# Editing a minibinder against a Campylobacter beta-lactamase

The target is a beta-lactamase from Campylobacter, possibly a single domain of it.

Target sequence: MRKVILCLILVFNVGFSLDFDKTLDGCIVKSDEKACLKLSAYLEKECENANEAKCFLFADMLQRGLGVEKDVVRAFEIFNKGCENNVSESCYEASVHYLEGKGTSHSFEGSTVTLLKACDLGSKRACQILTYLPQE

Starting binder sequence: SEAMKERAKRLIRKSKKNFEATDNVDVQEFLLRYMNFLAGQGGPEAEQMVVAIARDARDNNPDLAELAQEILEELGAS

This is the structural model for those sequences.
């Protein structure tokens, strides 16, 4: 009984021990729905623990509906918060949300402001886009 | 704020001077979505903004030049 319990604990702990690279590959490359469910649950927990990189990835899964119900409002809130915390990639994604009116009202001004912040934080693509946009 | 707008103008001028094209896929997609949304609003102001964006992309982005020229020809612009 004790050996069986220890085996179950070890198997269960291995099952909770996420192999991030394998699970990411299974979800993103192989489109394995079970891998996407594991990935989104892991990323949500890491985002609750203030891991900004994992928050960004979780918001990407929310906006795509990978392993979670698609939720562009929640995705925008996380990207916008990441932008407030000076995460350049989150500023860029927030700019796309403003442009398309996804999870927020459409706003050329909101899009431009977040795009400028992304550029200021080192996003080369944000800086390049800005060279083509109306400047007034 | 006015200070933010002035900083934005400086960053844009600096980017035009020193920026080289890197990954144009994301830039191309953003600009197409921007122009597409403007076109959906309609009217002469929105069309003028699309023409301005397309001319700048044609003249300053080699990877966008063909697409930008096609957009300009469709709008009857040069």
């Amino acid at each position: 009984m004790r050996k069986v319990i220890l085996c179950l604990i070890l198997v269960f702990n291995v099952g909770f021990s996420l192999d991030f690279d394998k699970t990411l590959d299974g979800c993103i490359v192989k489109s394995d729905e079970k891998a996407c469910l594991k990935l989104s649950a892991y990323l949500e927990k890491e985002c609750e623990n203030a891991n900004e990189a994992k928050c960004f990835l979780f918001a990407d899964m929310l906006q795509r509906g990978l392993g979670v119900e698609k939720d562009v409002v929640r995705a925008f809130e996380i990207f916008n918060k990441g932008c407030e915390n000076n995460v350049s990639e989150s500023c860029y994604e927030a700019s796309v949300h403003y442009l398309e009116g996804k999870g927020t009202s459409h706003s050329f001004e909101g899009s431009t402001v977040t795009l400028l912040k992304a550029c200021d934080l080192g996003s080369k693509r944000a800086c390049q886009i800005l060279t083509y946009l109306p400047q007034e | 704020s006015e200070a933010m707008k002035e900083r934005a103008k400086r960053l844009i001028r600096k980017s035009k001077k020193n920026f080289e094209a890197t990954d144009n896929v994301d830039v191309q997609e953003f600009l197409l979505r921007y122009m597409n949304f403007l076109a959906g609003q309609g009217g002469p102001e929105a069309e003028q903004m699309v023409v301005a964006i397309a001319r700048d992309a044609r003249d300053n982005n080699p990877d966008l030049a063909e697409l930008a020229q096609e957009i300009l020809e469709e709008l009857g612009a040069s």

All structures and binding outcomes here are predictions from modelling, not measurements.

## Around target Q128 and Y132

Problem: Binder N60, in helix 3, only grazes target Y132. Is predicted binding enhanced by the N60->W variant?

Solution: No, it is diminished, and the starting design remains the running best. The variant cannot be placed on the target with confidence. Tryptophan may be too bulky for this edge of the interface.

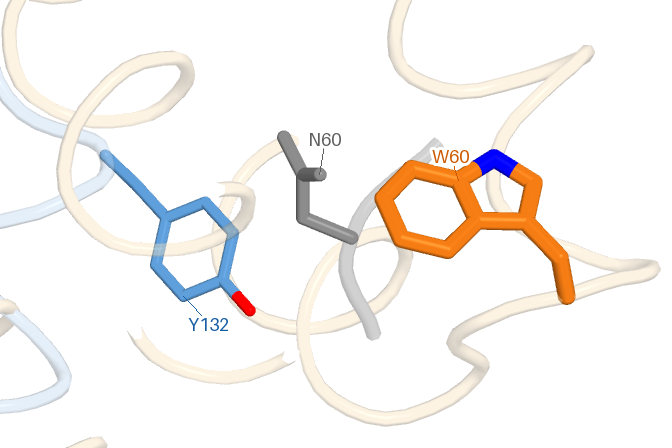
N60->W laid onto the earlier pose beside target Y132, with the old side chain gray, the new one orange and target residues blue. Only one of the repeated predictions is pictured each time, with dashes for its possible hydrogen bonds; the discussion ignores those that don't recur across predictions.

Problem: Binder F19, in helix 1, rests against target Q128. Is it correct to say that F19->H outperforms the running best in predicted binding?

Solution: Incorrect; predicted performance is about on par, and the edit is not kept. With no reliable pose, the histidine's contacts are unknown, but the tie suggests that phenylalanine is not essential here.

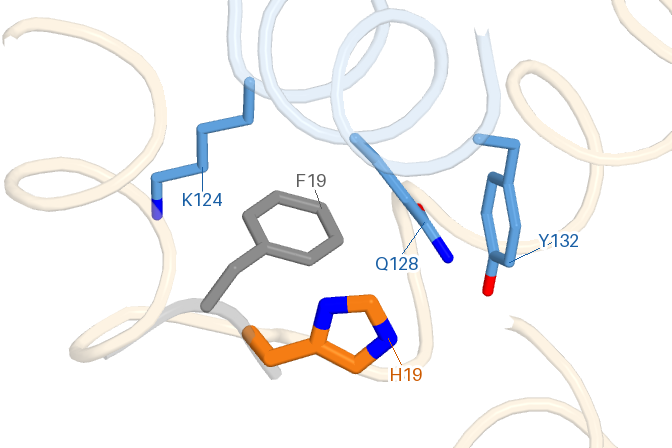
F19->H laid onto the earlier pose, with target K124, Q128 and Y132.

Problem: In binder helix 2, V27 lies against target R125, Q128 and I129, and L38 against target F108. Statement: V27->L/L38->G would impair predicted recognition of the target. True?

Solution: True, it would be impaired, so both edits are dropped. No dependable pose emerges. Leucine may crowd the valine's site, while glycine removes a nonpolar contact and can loosen a helix; either could be responsible.

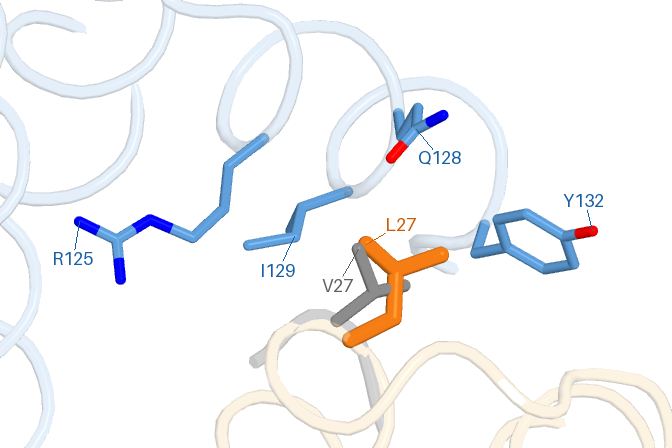
V27->L with target R125, Q128, I129 and Y132.

Problem: Binder F19 still sits against target Q128. Might the F19->L edit make this a weaker binder in the prediction?

Solution: Not weaker; it is predicted to be stronger, and becomes the running best. L19 makes no lasting target contact. Elsewhere, binder Q41 now meets target F108, and binder F30 leaves target Y92. Any benefit is probably indirect, perhaps because leucine suits the helix better than either ring.

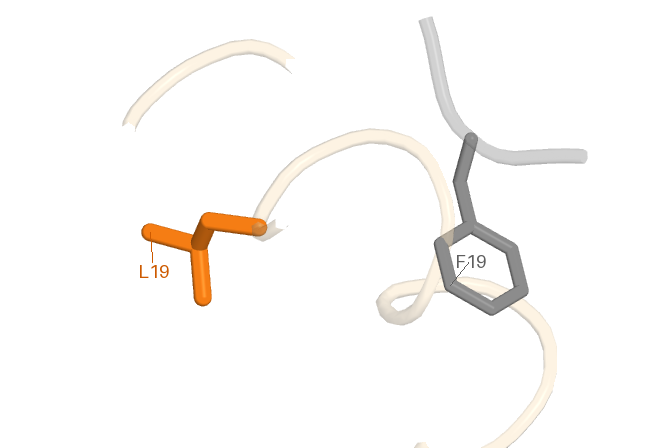
F19->L, with the old binder laid onto the new pose and no target residue near enough to draw.

## Helix 2 and the binder's loops

Problem: Binder loop residue N24 brushes target Q128, while R33 in helix 2 lies against target E100 and forms a salt bridge with it. Is N24->G/R33->Y predicted to bind worse than the running best?

Solution: Yes, far worse, and it is discarded. Its placement is uncertain. Tyrosine cannot replace arginine's positive charge, and glycine may make the loop too flexible, but the two effects cannot be separated.

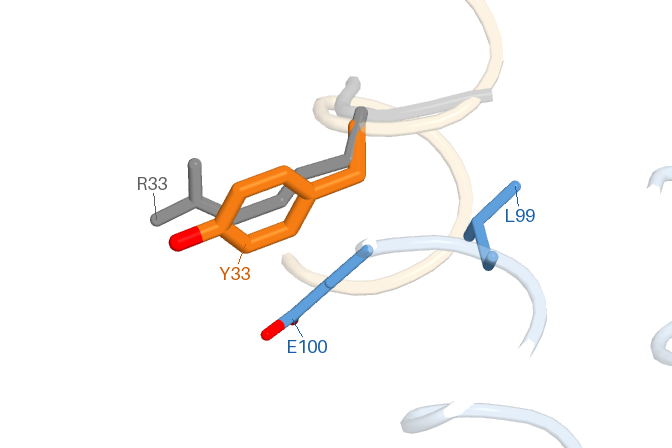
R33->Y with target L99 and E100.

Problem: Binder G76 lies in a loop near the C-terminus, with no persistent target contact. Is predicted binding enhanced by G76->D?

Solution: No, it is greatly diminished, so glycine stays. There is no trustworthy pose, and contacts do not explain the loss. The end of the neighboring helix may need a backbone shape that glycine adopts most easily.

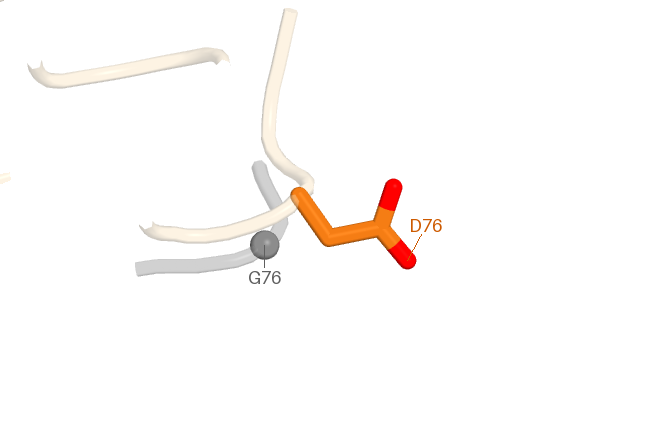
G76->D, with no target residue close enough to be shown.

Problem: Binder L31, in helix 2, packs against target Y132. Is it correct that L31->E outperforms the running best in the model?

Solution: Incorrect; it is predicted to underperform and is set aside. E31 only skims target Y132 and P134, and the binder shifts. Binder R7 gains a salt bridge to target E136, and binder T22 and N24 reach target Y132 and Q128. However, binder D26 and V27 lose target R125, and binder F30 loses target S95. A charged side chain probably suits this nonpolar patch poorly.

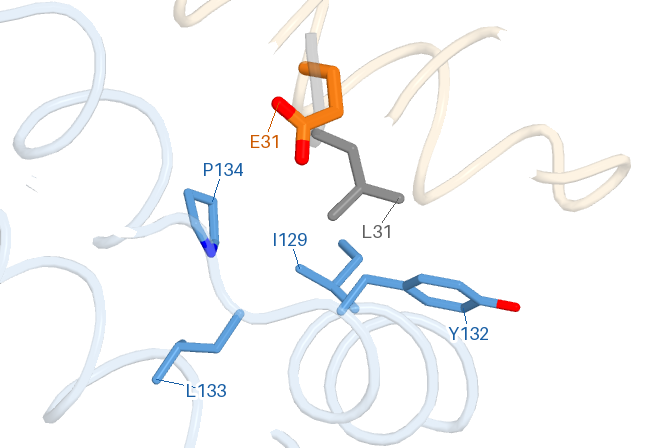
L31->E with target I129, Y132, L133 and P134.

Problem: Binder V27 touches target R125, Q128 and I129; binder F30 nestles among target S95, V96, L99, L115 and I129; and binder I53, in helix 3, touches target P134. Statement: V27->A/F30->I/I53->Q would impair predicted recognition. True?

Solution: True, it would be severely impaired, and none of the edits is kept. The model finds no convincing pose. Two nonpolar side chains shrink and a third turns polar, so lost hydrophobic packing is a plausible shared cause.

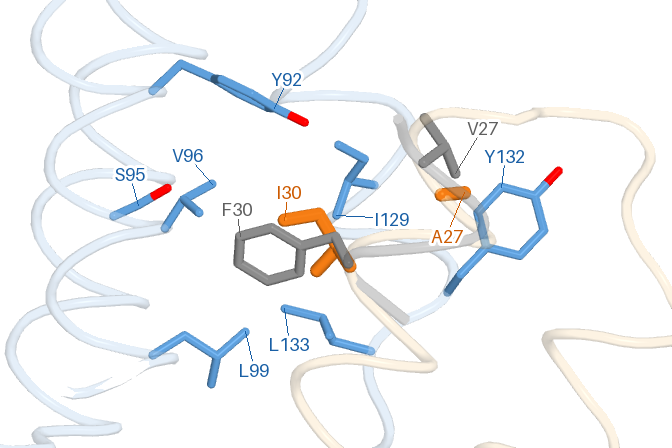
F30->I and V27->A with target Y92, S95, V96, L99, I129, Y132 and L133.

Problem: Binder V27 sits against target R125, Q128 and I129. Would V27->I alone make a weaker predicted binder?

Solution: Yes, a much weaker one in the prediction, so valine stays. No pose is reliable. Isoleucine adds just one carbon, which suggests a tight fit. The losing variants with leucine and alanine here are consistent with that, though both carry other edits.

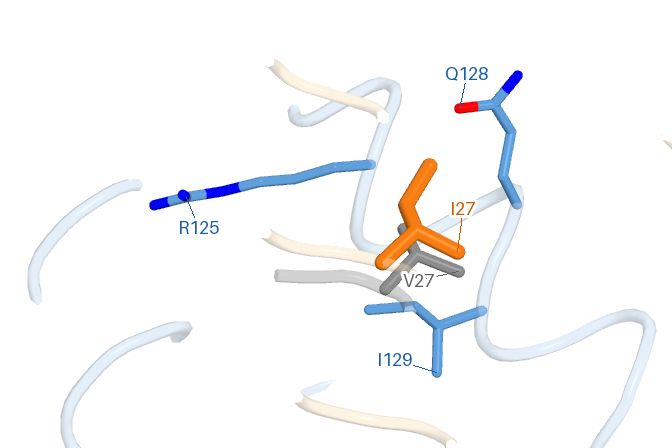
V27->I with target R125, Q128 and I129.

Problem: Binder loop residue D23 lightly touches target R125, binder F30 occupies the pocket around target V96, L99, L115 and I129, and binder L38 meets target F108. Is D23->G/F30->L/L38->Y worse in predicted binding than the running best?

Solution: Yes, it is worse, and the running best stands. The pose is again unresolved. Leucine may underfill the pocket, but the lost loop charge or the larger residue at 38 could also matter.

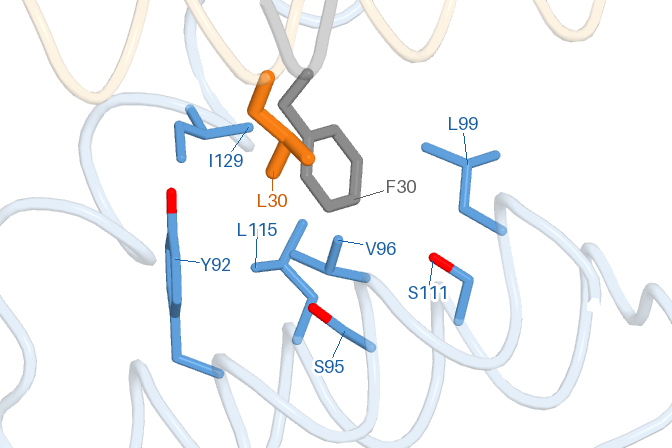
F30->L with target Y92, S95, V96, L99, S111, L115 and I129.

Problem: Binder F30 fills that same pocket, binder F37 in helix 2 lies on target L99, E100, H106 and F108, and binder loop residue N61 grazes target Y132. Is predicted binding enhanced by F30->M/F37->N/N61->A?

Solution: Yes, it is greatly enhanced, and all three edits enter the running best. M30 touches target Y92, L99 and I129. N37 rests on target L99 and hydrogen-bonds to its backbone and to target H106, while A61 has no stable contact.

The binder shifts, so that its R7 and R10 form salt bridges with target E136 and its L11 meets target P134. Binder V27 leaves target R125, and binder L38 and Q41 leave target F108. The new grip by helix 1 may explain the gain, but no single edit can be credited.

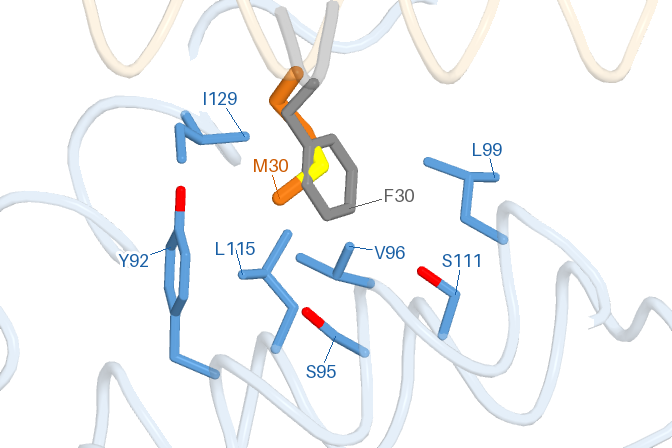
F30->M with target Y92, S95, V96, L99, S111, L115 and I129.

## Helix 1, helix 2 and the loop between them

Problem: Binder R10, in helix 1, forms a salt bridge with target E136. Is it correct that R10->K outperforms the running best in predicted binding?

Solution: Incorrect; it underperforms by a wide margin and is not kept. K10 holds no steady contact with the target. Positive charge alone seems insufficient, and arginine's reach and broad hydrogen-bonding tip probably secure the bridge.

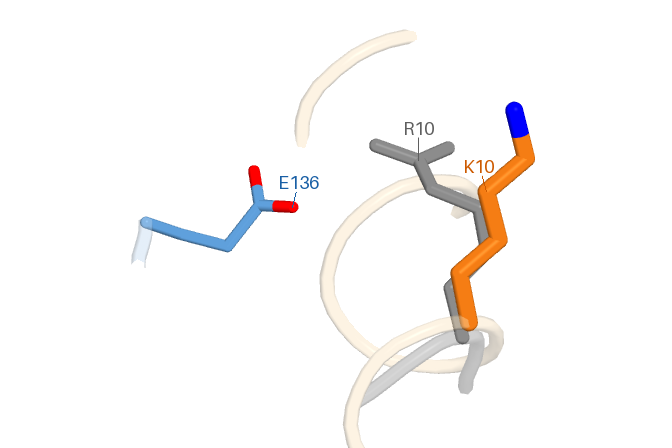
R10->K with target E136.

Problem: Binder N18, in helix 1, hydrogen-bonds to the backbone of target Y132. Statement: N18->Q would impair predicted recognition. True?

Solution: True, it would be sharply impaired, so asparagine stays. Q18 keeps the hydrogen bond and also packs against target Y132, but binder L31 loses target L133. The longer side chain may disturb nearby packing, though these small changes hardly explain so large a loss.

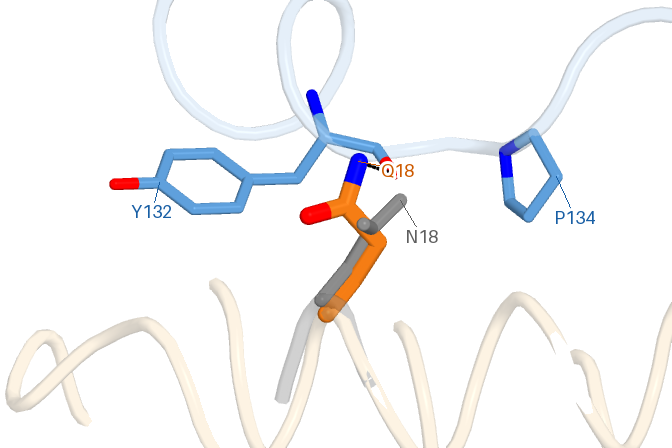
N18->Q with target Y132 and P134.

Problem: Binder M30 touches target Y92, L99 and I129. Does M30->F, which restores the original residue, make a weaker predicted binder?

Solution: Not weaker; it is predicted to be stronger, and becomes the running best. F30 keeps those contacts and adds target V96, L115 and L133. Binder K14 gains a hydrogen bond to the backbone of target Q135, while binder N37 stops packing on target L99. The ring likely fills the pocket more completely, which suggests that methionine was not the source of the earlier gain.

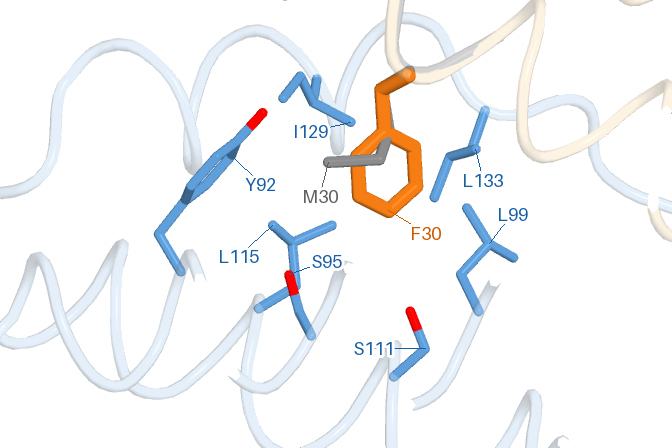
M30->F with target Y92, S95, L99, S111, L115, I129 and L133.

Problem: Binder N37 hydrogen-bonds to target H106 and the backbone of target L99. Is the N37->F variant predicted to bind worse than the running best?

Solution: Yes, far worse, and it is not adopted. No pose can be trusted. Phenylalanine cannot make those side-chain hydrogen bonds, which may matter in this particular sequence, although earlier designs accommodate the ring.

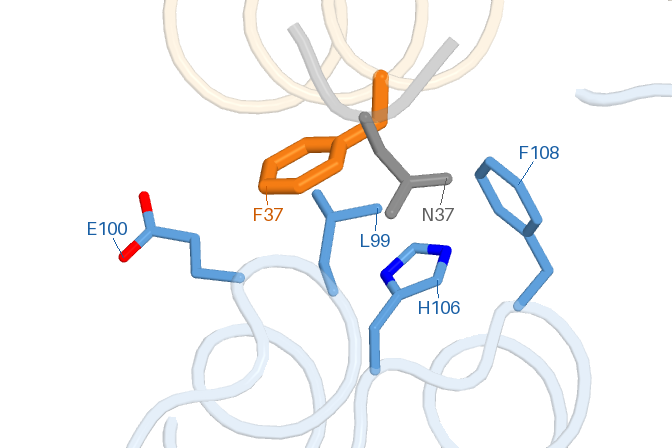
N37->F with target L99, E100, H106 and F108.

Problem: Binder N18 still bonds to the backbone of target Y132. Is predicted binding enhanced by N18->P?

Solution: No, it is diminished, and N18 remains. P18 leans on target Y132 without the hydrogen bond, and proline may also strain helix 1. Since glutamine keeps the bond yet fares worse, side-chain size probably matters here as well.

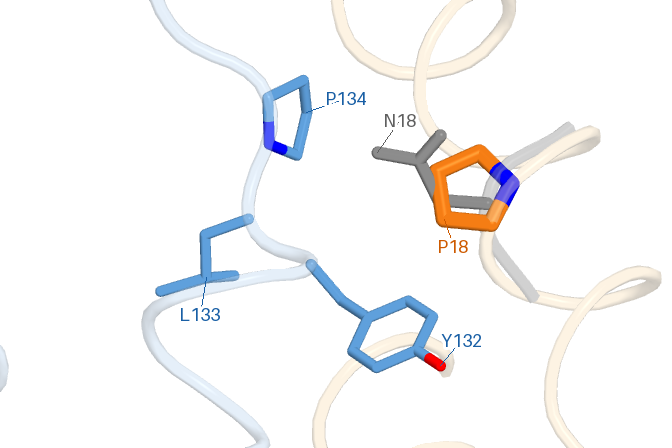
N18->P with target Y132, L133 and P134.

Problem: Binder R10 pairs with target E136, binder L31 touches target Y132 and L133, and binder Y34 in helix 2 spans target L99, F108, L133 and P134. Is it correct that R10->H/L31->M/Y34->I outperforms the running best in the model?

Solution: Incorrect; predicted binding is far poorer, and the edits are dropped. H10 makes no lasting contact, M31 keeps only target Y132, and I34 only target L99. Binder L11 and K14 lose their links to target P134 and Q135. Binder N18 gains packing on target Y132, and binder E74 a salt bridge to target K102. The missing R10 bridge and thinner packing probably outweigh these gains, though each edit's share is unknown.

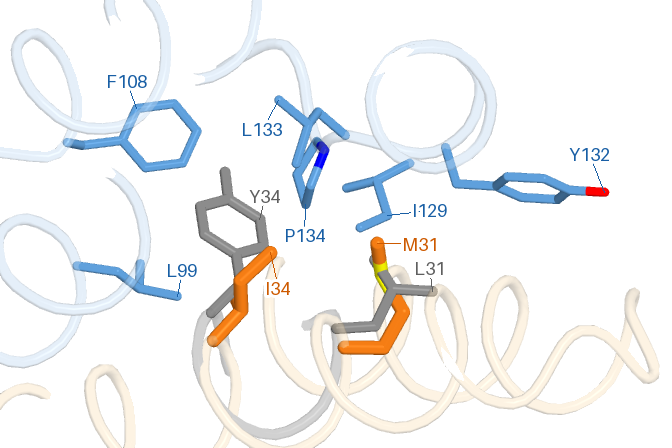
Y34->I and L31->M with target L99, F108, I129, Y132, L133 and P134.

Problem: Binder N24, in the loop before helix 2, just brushes target Q128. Statement: N24->P would impair predicted recognition. True?

Solution: True, it would be badly impaired, so the edit is discarded. P24 still grazes target Q128, but the binder moves. Its N37 and L38 reach target F108, while its K14, T22 and F30 lose contacts with target Q135, Y132 and L133, respectively. Binder R33 also comes near the like charge of target K102. Proline may reshape the loop and misalign the helices.

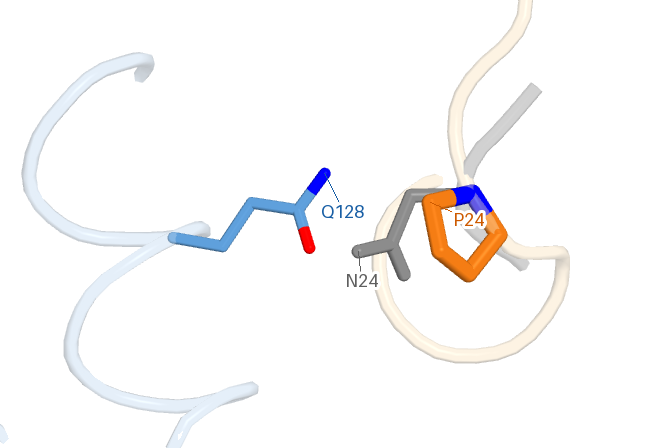
N24->P with target Q128.

Problem: Binder R7, in helix 1, now has no steady target contact, and binder N37 hydrogen-bonds to target H106 and the L99 backbone. Might R7->K/N37->F make a weaker predicted binder?

Solution: Not weaker; it is predicted to be stronger, and both edits join the running best. K7 rests against target E136, and F37 covers target L99, H106 and F108. Binder K14 loses its bond to the backbone of target Q135. Because N37->F alone does far worse on the same design, R7->K makes the difference when F37 is present. Lysine may help settle a pose that suits the ring, but its effect alone is untested.

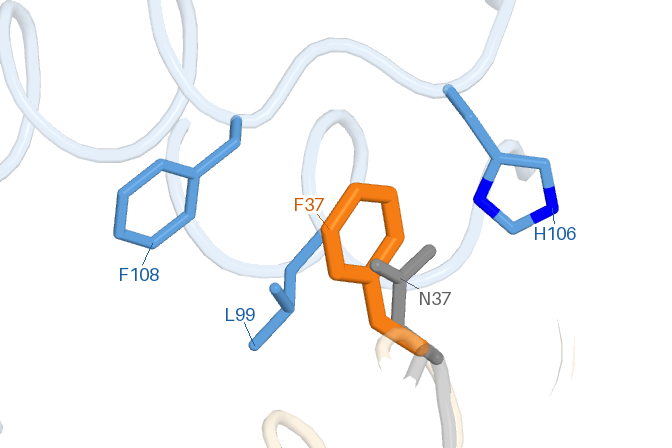
N37->F with target L99, H106 and F108.

## What the target wants from a binder

The R7->K/N37->F variant is the best design overall, with a confidently modelled interface and far better predicted binding than the start. Since positions 30 and 37 return to phenylalanine, its net edits are R7->K/F19->L/N61->A.

Best sequence: SEAMKEKAKRLIRKSKKNLEATDNVDVQEFLLRYMNFLAGQGGPEAEQMVVAIARDARDNAPDLAELAQEILEELGAS

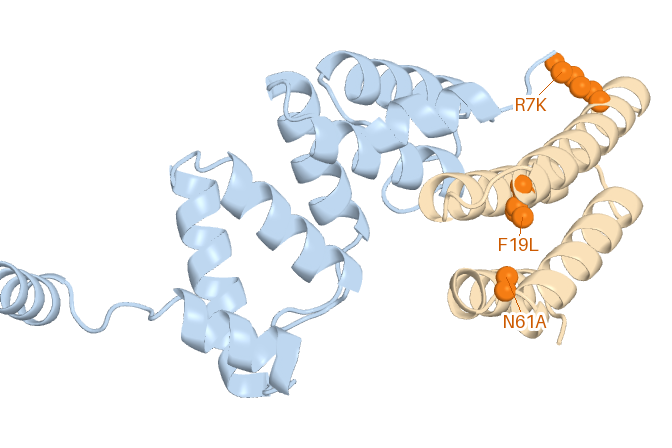
The whole final complex, with the target pale blue, the binder pale orange and side chains that differ from the start as orange spheres.

The predictions favor a nonpolar face on binder helix 2. Phenylalanine at 30 fills the pocket of target Y92, V96, L99, L115, I129 and L133. Compact V27 and hydrophobic L31 meet the patch around target Y132, while aromatic Y34 and F37 cover target L99 and F108. F37 is favored over asparagine only in the variant that also has K7.

Around this core, the predictions favor well-placed polar side chains. Binder R10 and K14 form salt bridges with target E136, and binder R33 with target E100. Binder N18 bonds to the backbone of target Y132, and binder N24 to target Q128. Binder L19 and A61 make no steady contact, so any help they give is probably indirect.

The predictions disfavor extra bulk at binder positions 27 and 60, a negative charge at 31, proline at 18 or 24, and aspartate in place of G76. Even conservative edits such as R10->K, N18->Q and V27->I carry large predicted costs, so exact length and shape appear to matter as much as chemical class.